A binder to the DUF2922 domain-containing protein of Bacillaceae faces a chemically mixed site. Nonpolar side chains from helix, strand and loop lie alongside exposed backbone and charged groups, so covering the former risks stripping water from the latter without supplying a partner. The binder here is a nanobody of 123 residues.

Target: MKTLELIFLNEMGRQAKLVVDEPREDVTEAEITSAMDAIIASGVFTTNGGNYVTKHSAKVIERTETVFEMAE

Starting nanobody: QVQLVESGGGLVQAGGSLRLSCAASGSSSAISVAGWYRQAPGKERELVAAILSEETKEYADSVKGRFTISRDNAKNTVYLQMNSLKPEDTAVYYCNFLRVLRDYGRVRTPDYWGKGTPVTVSS

This is the structural model for those sequences.
């Protein structure tokens, strides 16, 4: 299971992130940059420290699980 | 190109519930923000709710606690569950996907609006 974290600075200069579950496998840096710019321009999302104003970074996080079932 | 089809509107008494659906056809963007907007007669269109992911949603203050936005990525569909409806919620409801595409000189207001789905809440 993969998630994409979009990391911004808000109006107070603090890091804030938005999360996208199950990003497309072939997502490009250009698409990520464009999405972050559109999110900033739209002003739709806010934080306690103001709107998202500056792009900081983005990262893909992959989580895997190994299940050990316990007989009684 | 994305085509948007809103459905689920209608007439309902105050206190009632409706669930709106918006299906988008065509290739999905790698990243998209889906939103529900509404426009009452004589008023400007306003944001009701937006969703990037289940962990990232925004609501207008007037609908917090009553409306829930959700999305089914497999069906490329966004939903708005509207509970505890009030006459003030009467409007035409529109869905929109903020275009999250490559940087190619696009028209800034390229948002395509369908006909919307009318919601009337009687007292």

Residues are numbered sequentially along each chain, without an antibody numbering scheme. All structures are models, and effects on binding are computed from them rather than measured. Each mutant is made from, and compared with, the working design, the best obtained up to that point.

## Mutant 1: positions 56 and 57

Two CDR2 mutations are combined, T to I at position 56 and K to L at position 57. T56 packs against target L18 and F45 and hydrogen bonds to the V19 backbone, while K57 only grazes F45. It seems from the prediction that this mutant binds less strongly than the starting design, which is retained. No reliable binding mode emerges. Losing the threonine hydroxyl may matter, but the two mutations cannot be separated.

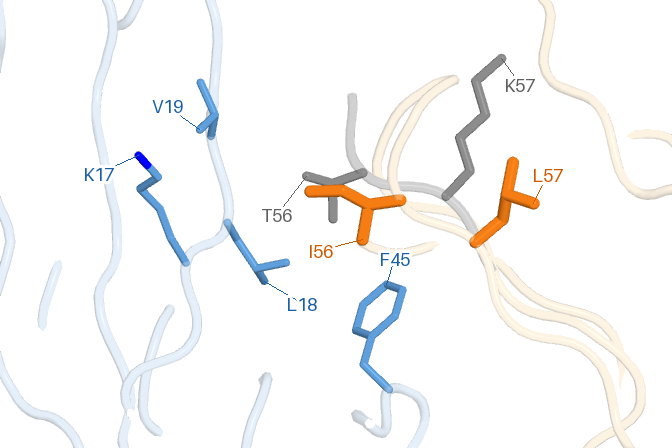
T to I at position 56 and K to L at position 57 near target L18, V19 and F45, with old side chains gray, new ones orange and target residues blue. Only one of the repeated predictions is pictured each time, with dashes for its possible hydrogen bonds; the discussion ignores those that don't recur across predictions.

## Mutant 2: position 55

E to R at position 55 replaces a CDR2 carboxylate lying close to another, that of target D21. When the mutation is modeled, the complex is stabilized, and this becomes the working design. R55 forms a salt bridge with D21 and lies against target V19, so the gain probably comes from turning repulsion into attraction. Elsewhere, binder A30 gains contact with target R24 and E31, while binder V100 leaves target A35.

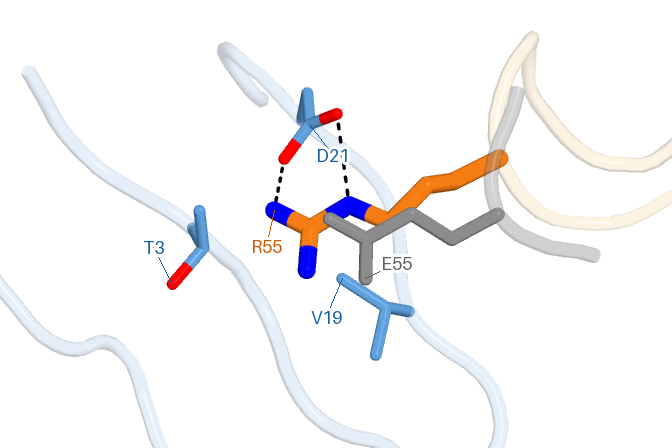
E to R at position 55, with target T3, V19 and D21.

## Mutant 3: positions 52 and 98

L to V at position 52 is paired with L to V at position 98. In CDR2, L52 rests on target L18, V20 and F45; in CDR3, L98 merely brushes A38 and S42. The pair counts as a heavy loss for predicted binding and is discarded. The complex cannot be modeled with confidence. Valine may be too short for the hydrophobic patch at position 52, although either mutation could contribute.

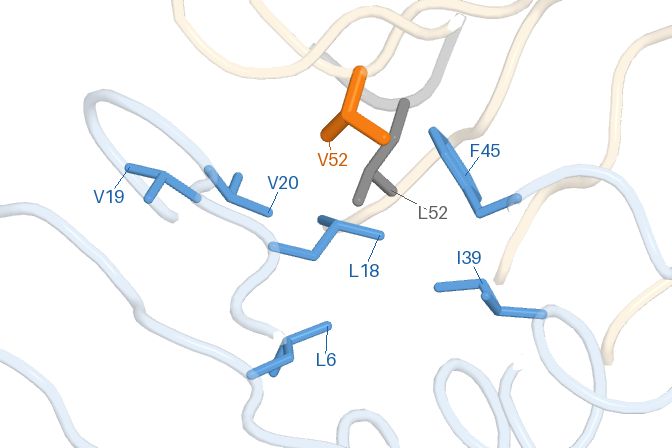
L to V at position 52, with target L18, V20, I39 and F45.

## Mutant 4: position 30

A to N at position 30 alters a CDR1 residue that touches target R24 and V27 and hydrogen bonds through its backbone to E31. Predicted binding holds, and alanine stays. N30 keeps these contacts and adds hydrogen bonds to target R24, E31 and the D26 backbone. Such bonds may only repay the cost of displacing water.

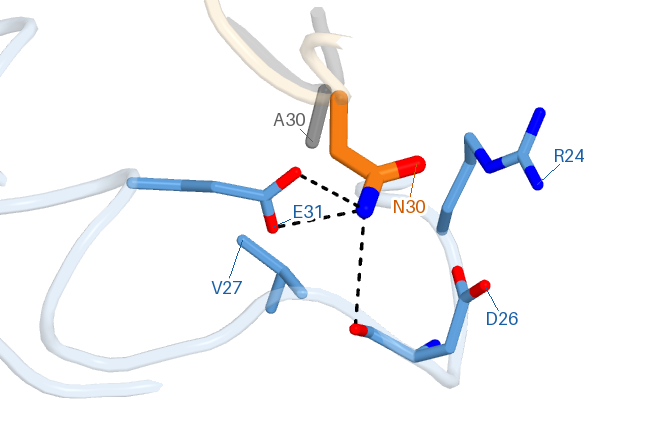
A to N at position 30, with target R24, D26, V27 and E31.

## Mutant 5: position 28

S to D at position 28 places a charge in CDR1, where serine grazes target R24. The mutant appears in the model to bind about as strongly as the working design and is not adopted. D28 only skims target E31 and forms no salt bridge, which may explain the lack of effect.

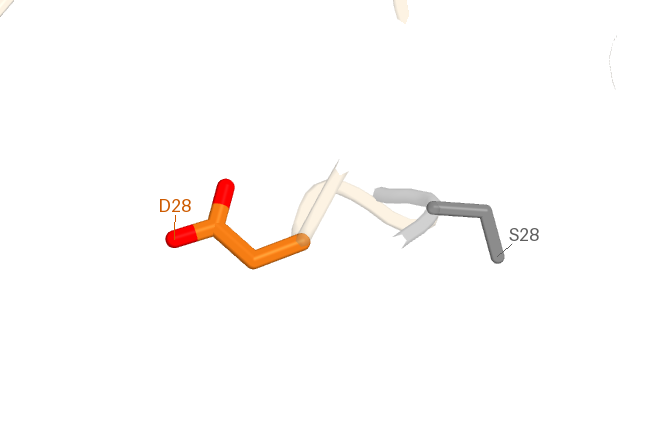
S to D at position 28, with the old binder laid onto the new pose and no target residue near enough to draw.

## Mutant 6: position 98

L to S at position 98 removes a leucine in marginal contact with target A38 and S42. The modeled complex is destabilized, and leucine is kept. S98 still brushes A38; binder L52 gains target I39, but binder A30 loses its backbone bond to E31. Leucine may help support the loops, an indirect role that its sparse contacts would not reveal.

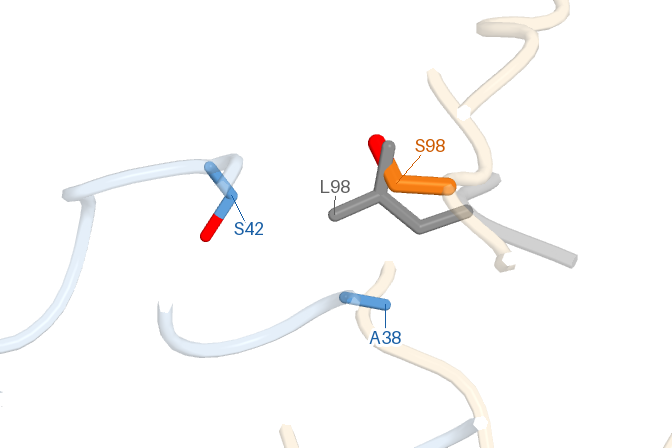
L to S at position 98, with target A38 and S42.

## Mutant 7: position 52

L to I at position 52 changes only the shape of the side chain lying on target L18, V20 and F45. This is a large loss for predicted binding, so L52 remains. No credible pose is found. Isoleucine, like the valine of mutant 3, branches next to the backbone, suggesting that the patch requires the geometry of leucine as well as its hydrophobicity.

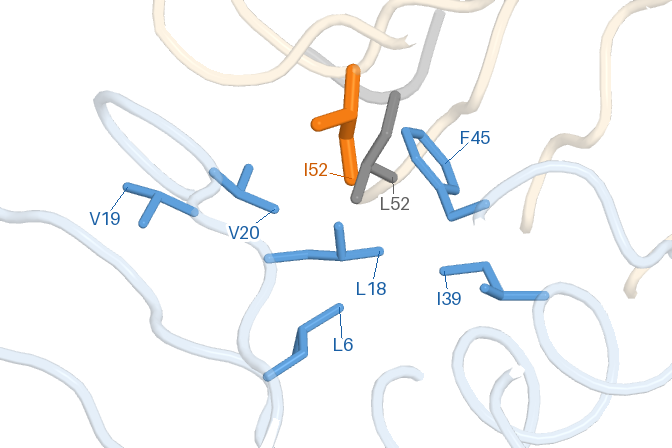
L to I at position 52, with target L18, V20, I39 and F45.

## Mutant 8: position 50

A to R at position 50 enlarges a CDR2 residue that sits against target V44. Computed binding worsens sharply, and the mutant is rejected. It has no well-defined pose, plausibly because a long, charged side chain cannot fit where a methyl group meets a nonpolar surface.

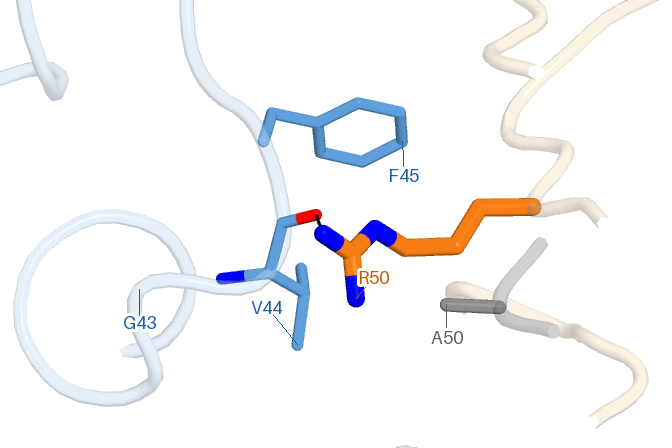
A to R at position 50, with target G43, V44 and F45.

## Mutant 9: position 102

R to M at position 102 removes a CDR3 charge that has no persistent target partner at this stage. Predicted affinity seems about the same, and arginine is retained. M102 also lacks a partner, consistent with the absence of an effect.

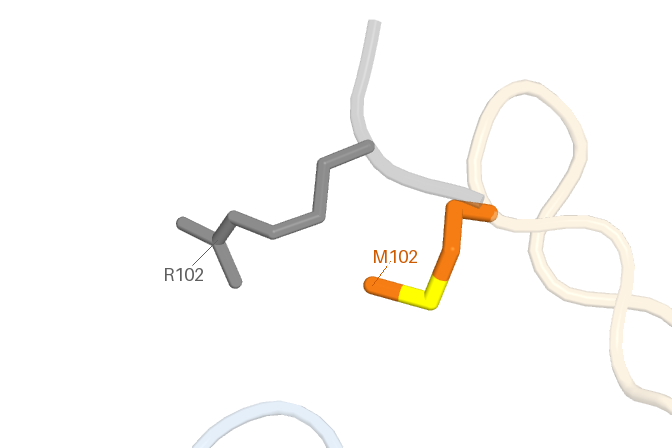
R to M at position 102, with the old binder laid onto the new pose and no target residue within drawing range.

## Mutant 10: positions 100 and 109

V to T at position 100 accompanies T to F at position 109, both in CDR3. V100 touches target S34, whereas T109 has no lasting contact. When the pair is modeled, the complex is essentially unaffected, and neither mutation is kept. T100 hydrogen bonds to target S34 and meets D37 and A38, F109 finds no partner, and binder V107 reaches target A41. Threonine may be tolerated because it resembles valine in size.

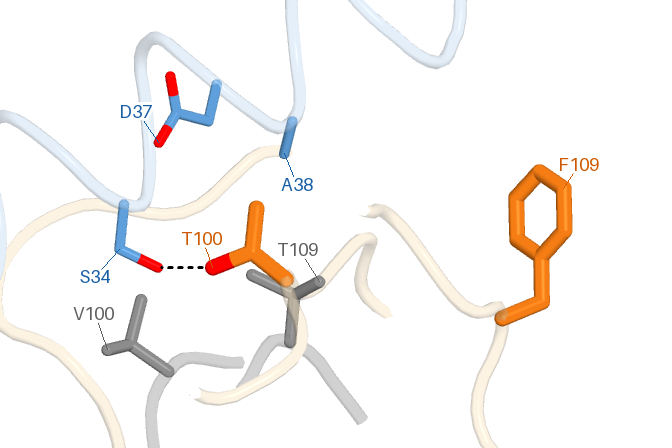
V to T at position 100 and T to F at position 109, with target S34, D37 and A38 and the old binder laid onto the new pose.

## Mutant 11: position 101

L to G at position 101 deletes a CDR3 side chain with no regular target contact. The mutation is a gain for predicted binding and enters the working design. G101 makes no steady contact either, but binder I31 shifts from target L4 to L6, and binder E58 replaces A50 against target V44. The benefit is presumably indirect, perhaps arising from greater loop freedom.

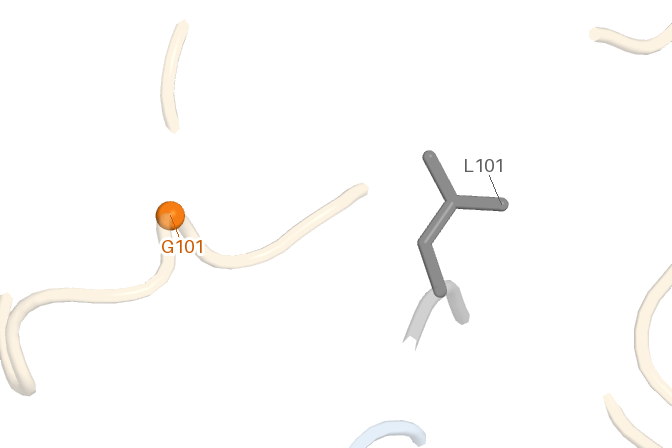
L to G at position 101, with the old binder laid onto the new pose and no target residue close enough to show.

## Mutant 12: position 29

S to A at position 29 removes a hydroxyl from a CDR1 residue that lightly touches target R24 and E31. Predicted binding worsens, so serine stays. A29 has no stable contact, binder A30 loses target V27 and its bond to E31, and binder I31 moves from target L6 to L4 and V27. Serine may therefore help position the loop.

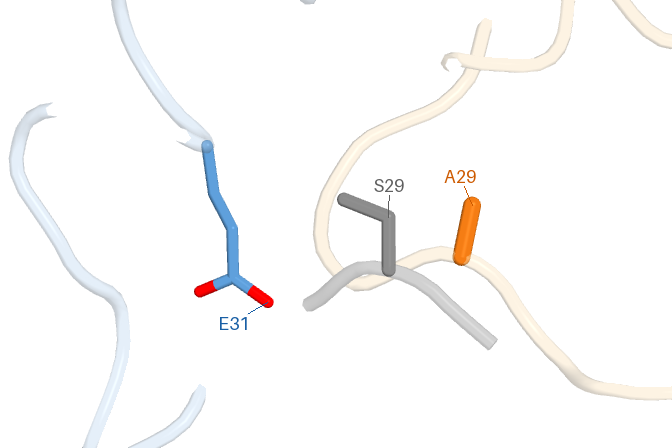
S to A at position 29, with target E31.

## Mutant 13: position 30

A to V at position 30 adds branching where alanine meets target R24 and V27 and its backbone bonds to E31. The mutant appears to bind far less strongly in the model and is set aside. V30 retains only R24, and binder I31 loses target L6. Since asparagine is tolerated, branching near the backbone is a likelier cause than size alone.

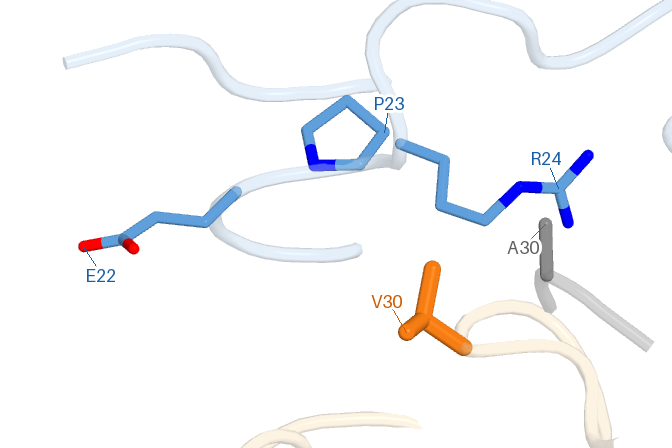
A to V at position 30, with target E22, P23 and R24 and the old binder laid onto the new pose.

## Mutant 14: position 30

A to P at position 30 introduces a ring at the same contact with target R24, V27 and E31. The modeled complex is greatly destabilized, and alanine again remains. P30 keeps only R24, binder I31 trades target L6 for V20, and binder E58 leaves V44. Proline and valine both restrict the backbone, which may prevent CDR1 from seating properly.

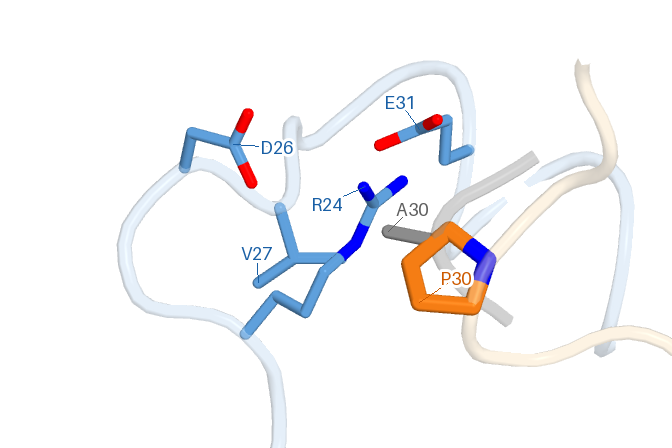
A to P at position 30, with target R24, D26, V27 and E31.

## Mutant 15: position 56

T to K at position 56 lengthens and charges a residue packed against target L18 and F45. This is a loss for predicted binding and is not carried forward. K56 touches the same residues, so the contacts do not explain the result. Neither lysine nor the isoleucine of mutant 1 offers a small polar side chain, which may be what suits this strand edge.

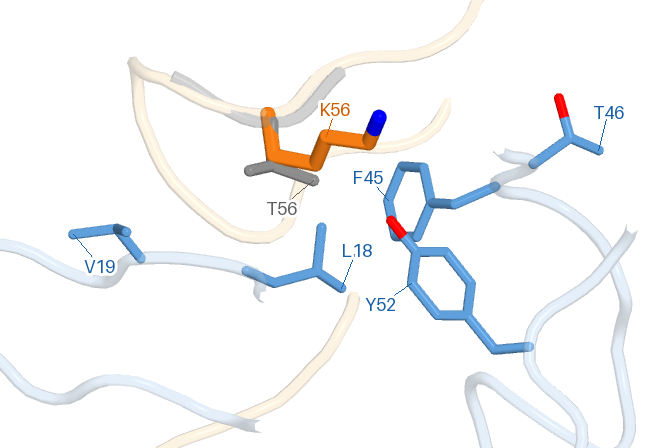
T to K at position 56, with target L18, V19, F45 and T46.

## Mutant 16: position 50

A to W at position 50 replaces an alanine that now only grazes target V44 and F45. Computed binding deteriorates greatly, leaving the working design unchanged. No dependable pose is obtained. As arginine and tryptophan fare alike despite their different chemistry, lack of room is the likely explanation.

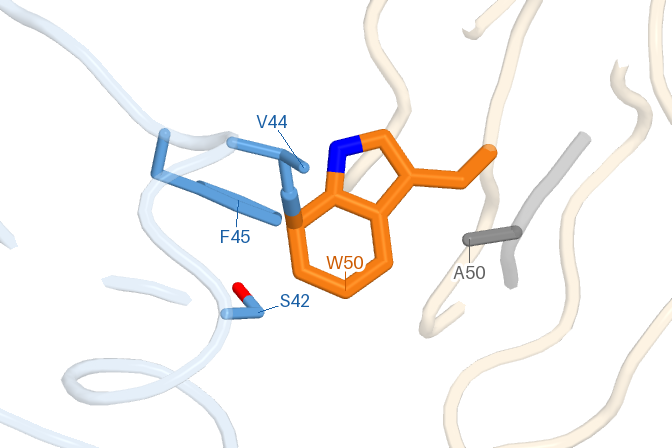
A to W at position 50, with target S42, V44 and F45.

## Mutant 17: positions 51 and 100

I to F at position 51 is combined with V to D at position 100. In CDR2, I51 brushes target F45, while V100 now lies on target D37 and A38. The prediction suggests much weaker binding, and both mutations are dropped. The mutant cannot be placed confidently. D100 could be repelled by target D37, or F51 could distort CDR2; neither effect is isolated.

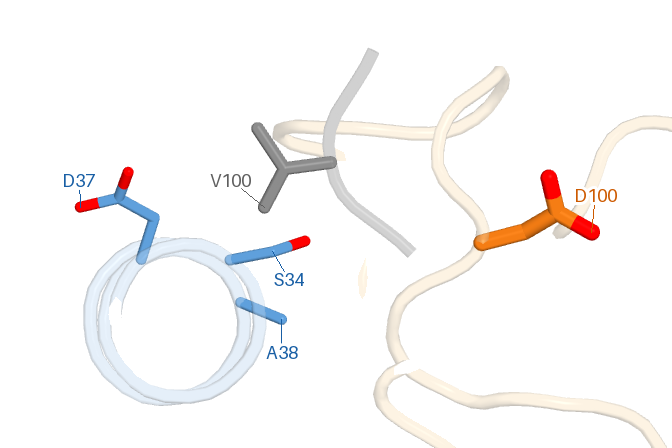
V to D at position 100, with target S34, D37 and A38 and the mutant laid onto the earlier design's pose.

## Mutant 18: positions 28 and 110

S to D at position 28 is joined by P to G at position 110. S28 grazes target R24 and E31, and P110, in CDR3, has no consistent contact. When both are modeled, the complex is stabilized, and they enter the working design.

D28 forms a salt bridge with target R24, while G110 remains without a partner. Binder E58 gains a hydrogen bond to target T46, and binder L98 settles on A38. Binder A30 now packs against target E31 but loses its backbone bond to it and its contact with R24, and binder I31 leaves L6. Aspartate alone is neutral in mutant 5, so the glycines at positions 101 and 110 may enable the bridge, although credit cannot be assigned to one mutation.

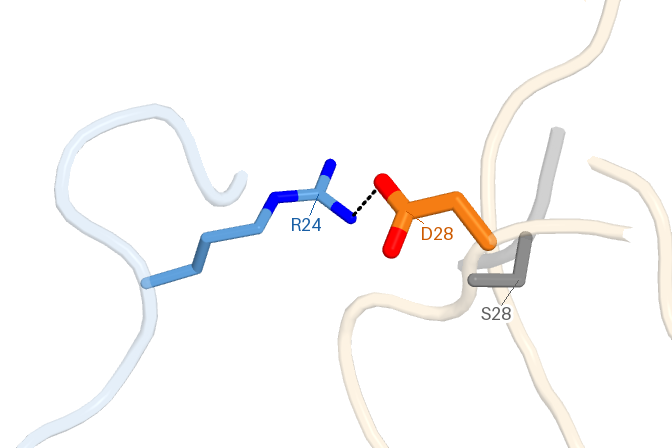
S to D at position 28, with target R24.

## Mutant 19: position 34

A to G at position 34 removes a CDR1 methyl group with no sustained target contact. Predicted binding holds, and alanine is retained. G34 likewise has no partner, suggesting that the methyl group contributes little to the interface.

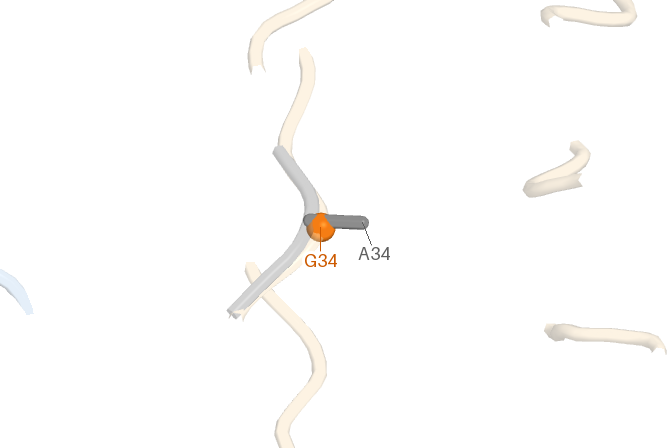
A to G at position 34, with no target residue near enough to draw.

## The final design

The best design is mutant 18, which carries S to D at position 28, E to R at position 55, L to G at position 101 and P to G at position 110. It is predicted to bind far better than the starting nanobody, although its interface is modeled with only moderate confidence.

Final nanobody: QVQLVESGGGLVQAGGSLRLSCAASGSDSAISVAGWYRQAPGKERELVAAILSERTKEYADSVKGRFTISRDNAKNTVYLQMNSLKPEDTAVYYCNFLRVGRDYGRVRTGDYWGKGTPVTVSS

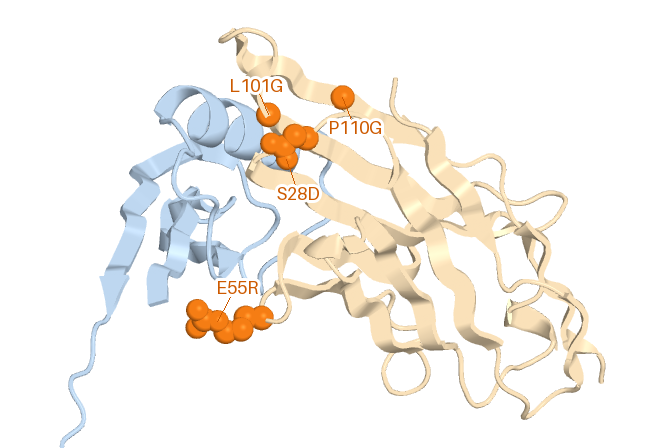
The whole final complex, with the target pale blue, the binder pale orange and side chains that differ from the start as orange spheres.

## What the target requires

The predictions favor a closely fitted nonpolar center. Binder L52 covers target L18, V20 and F45, supported by binder T56, which also hydrogen bonds to the V19 backbone, as does S53. Binder I31, V33, L98 and V100 lie along the target helix. Position 52 appears to need leucine, position 56 a small polar residue and position 50 a small side chain.

At the margins, the models favor complementary charges: binder R55 against target D21 and, in the glycine-containing design, binder D28 against target R24. Binder R102, earlier without a partner, forms salt bridges with target D26 and E31 in the final model, though their value is untested. Glycine at positions 101 and 110 accompanies the predicted gains without contacting the target.

The predictions argue against an acid at position 55, bulk at 50, branching next to the backbone at 52, valine or proline at 30, and trimming S29 or L98. Additional hydrogen bonds alone, as at position 30, do not ensure better predicted binding.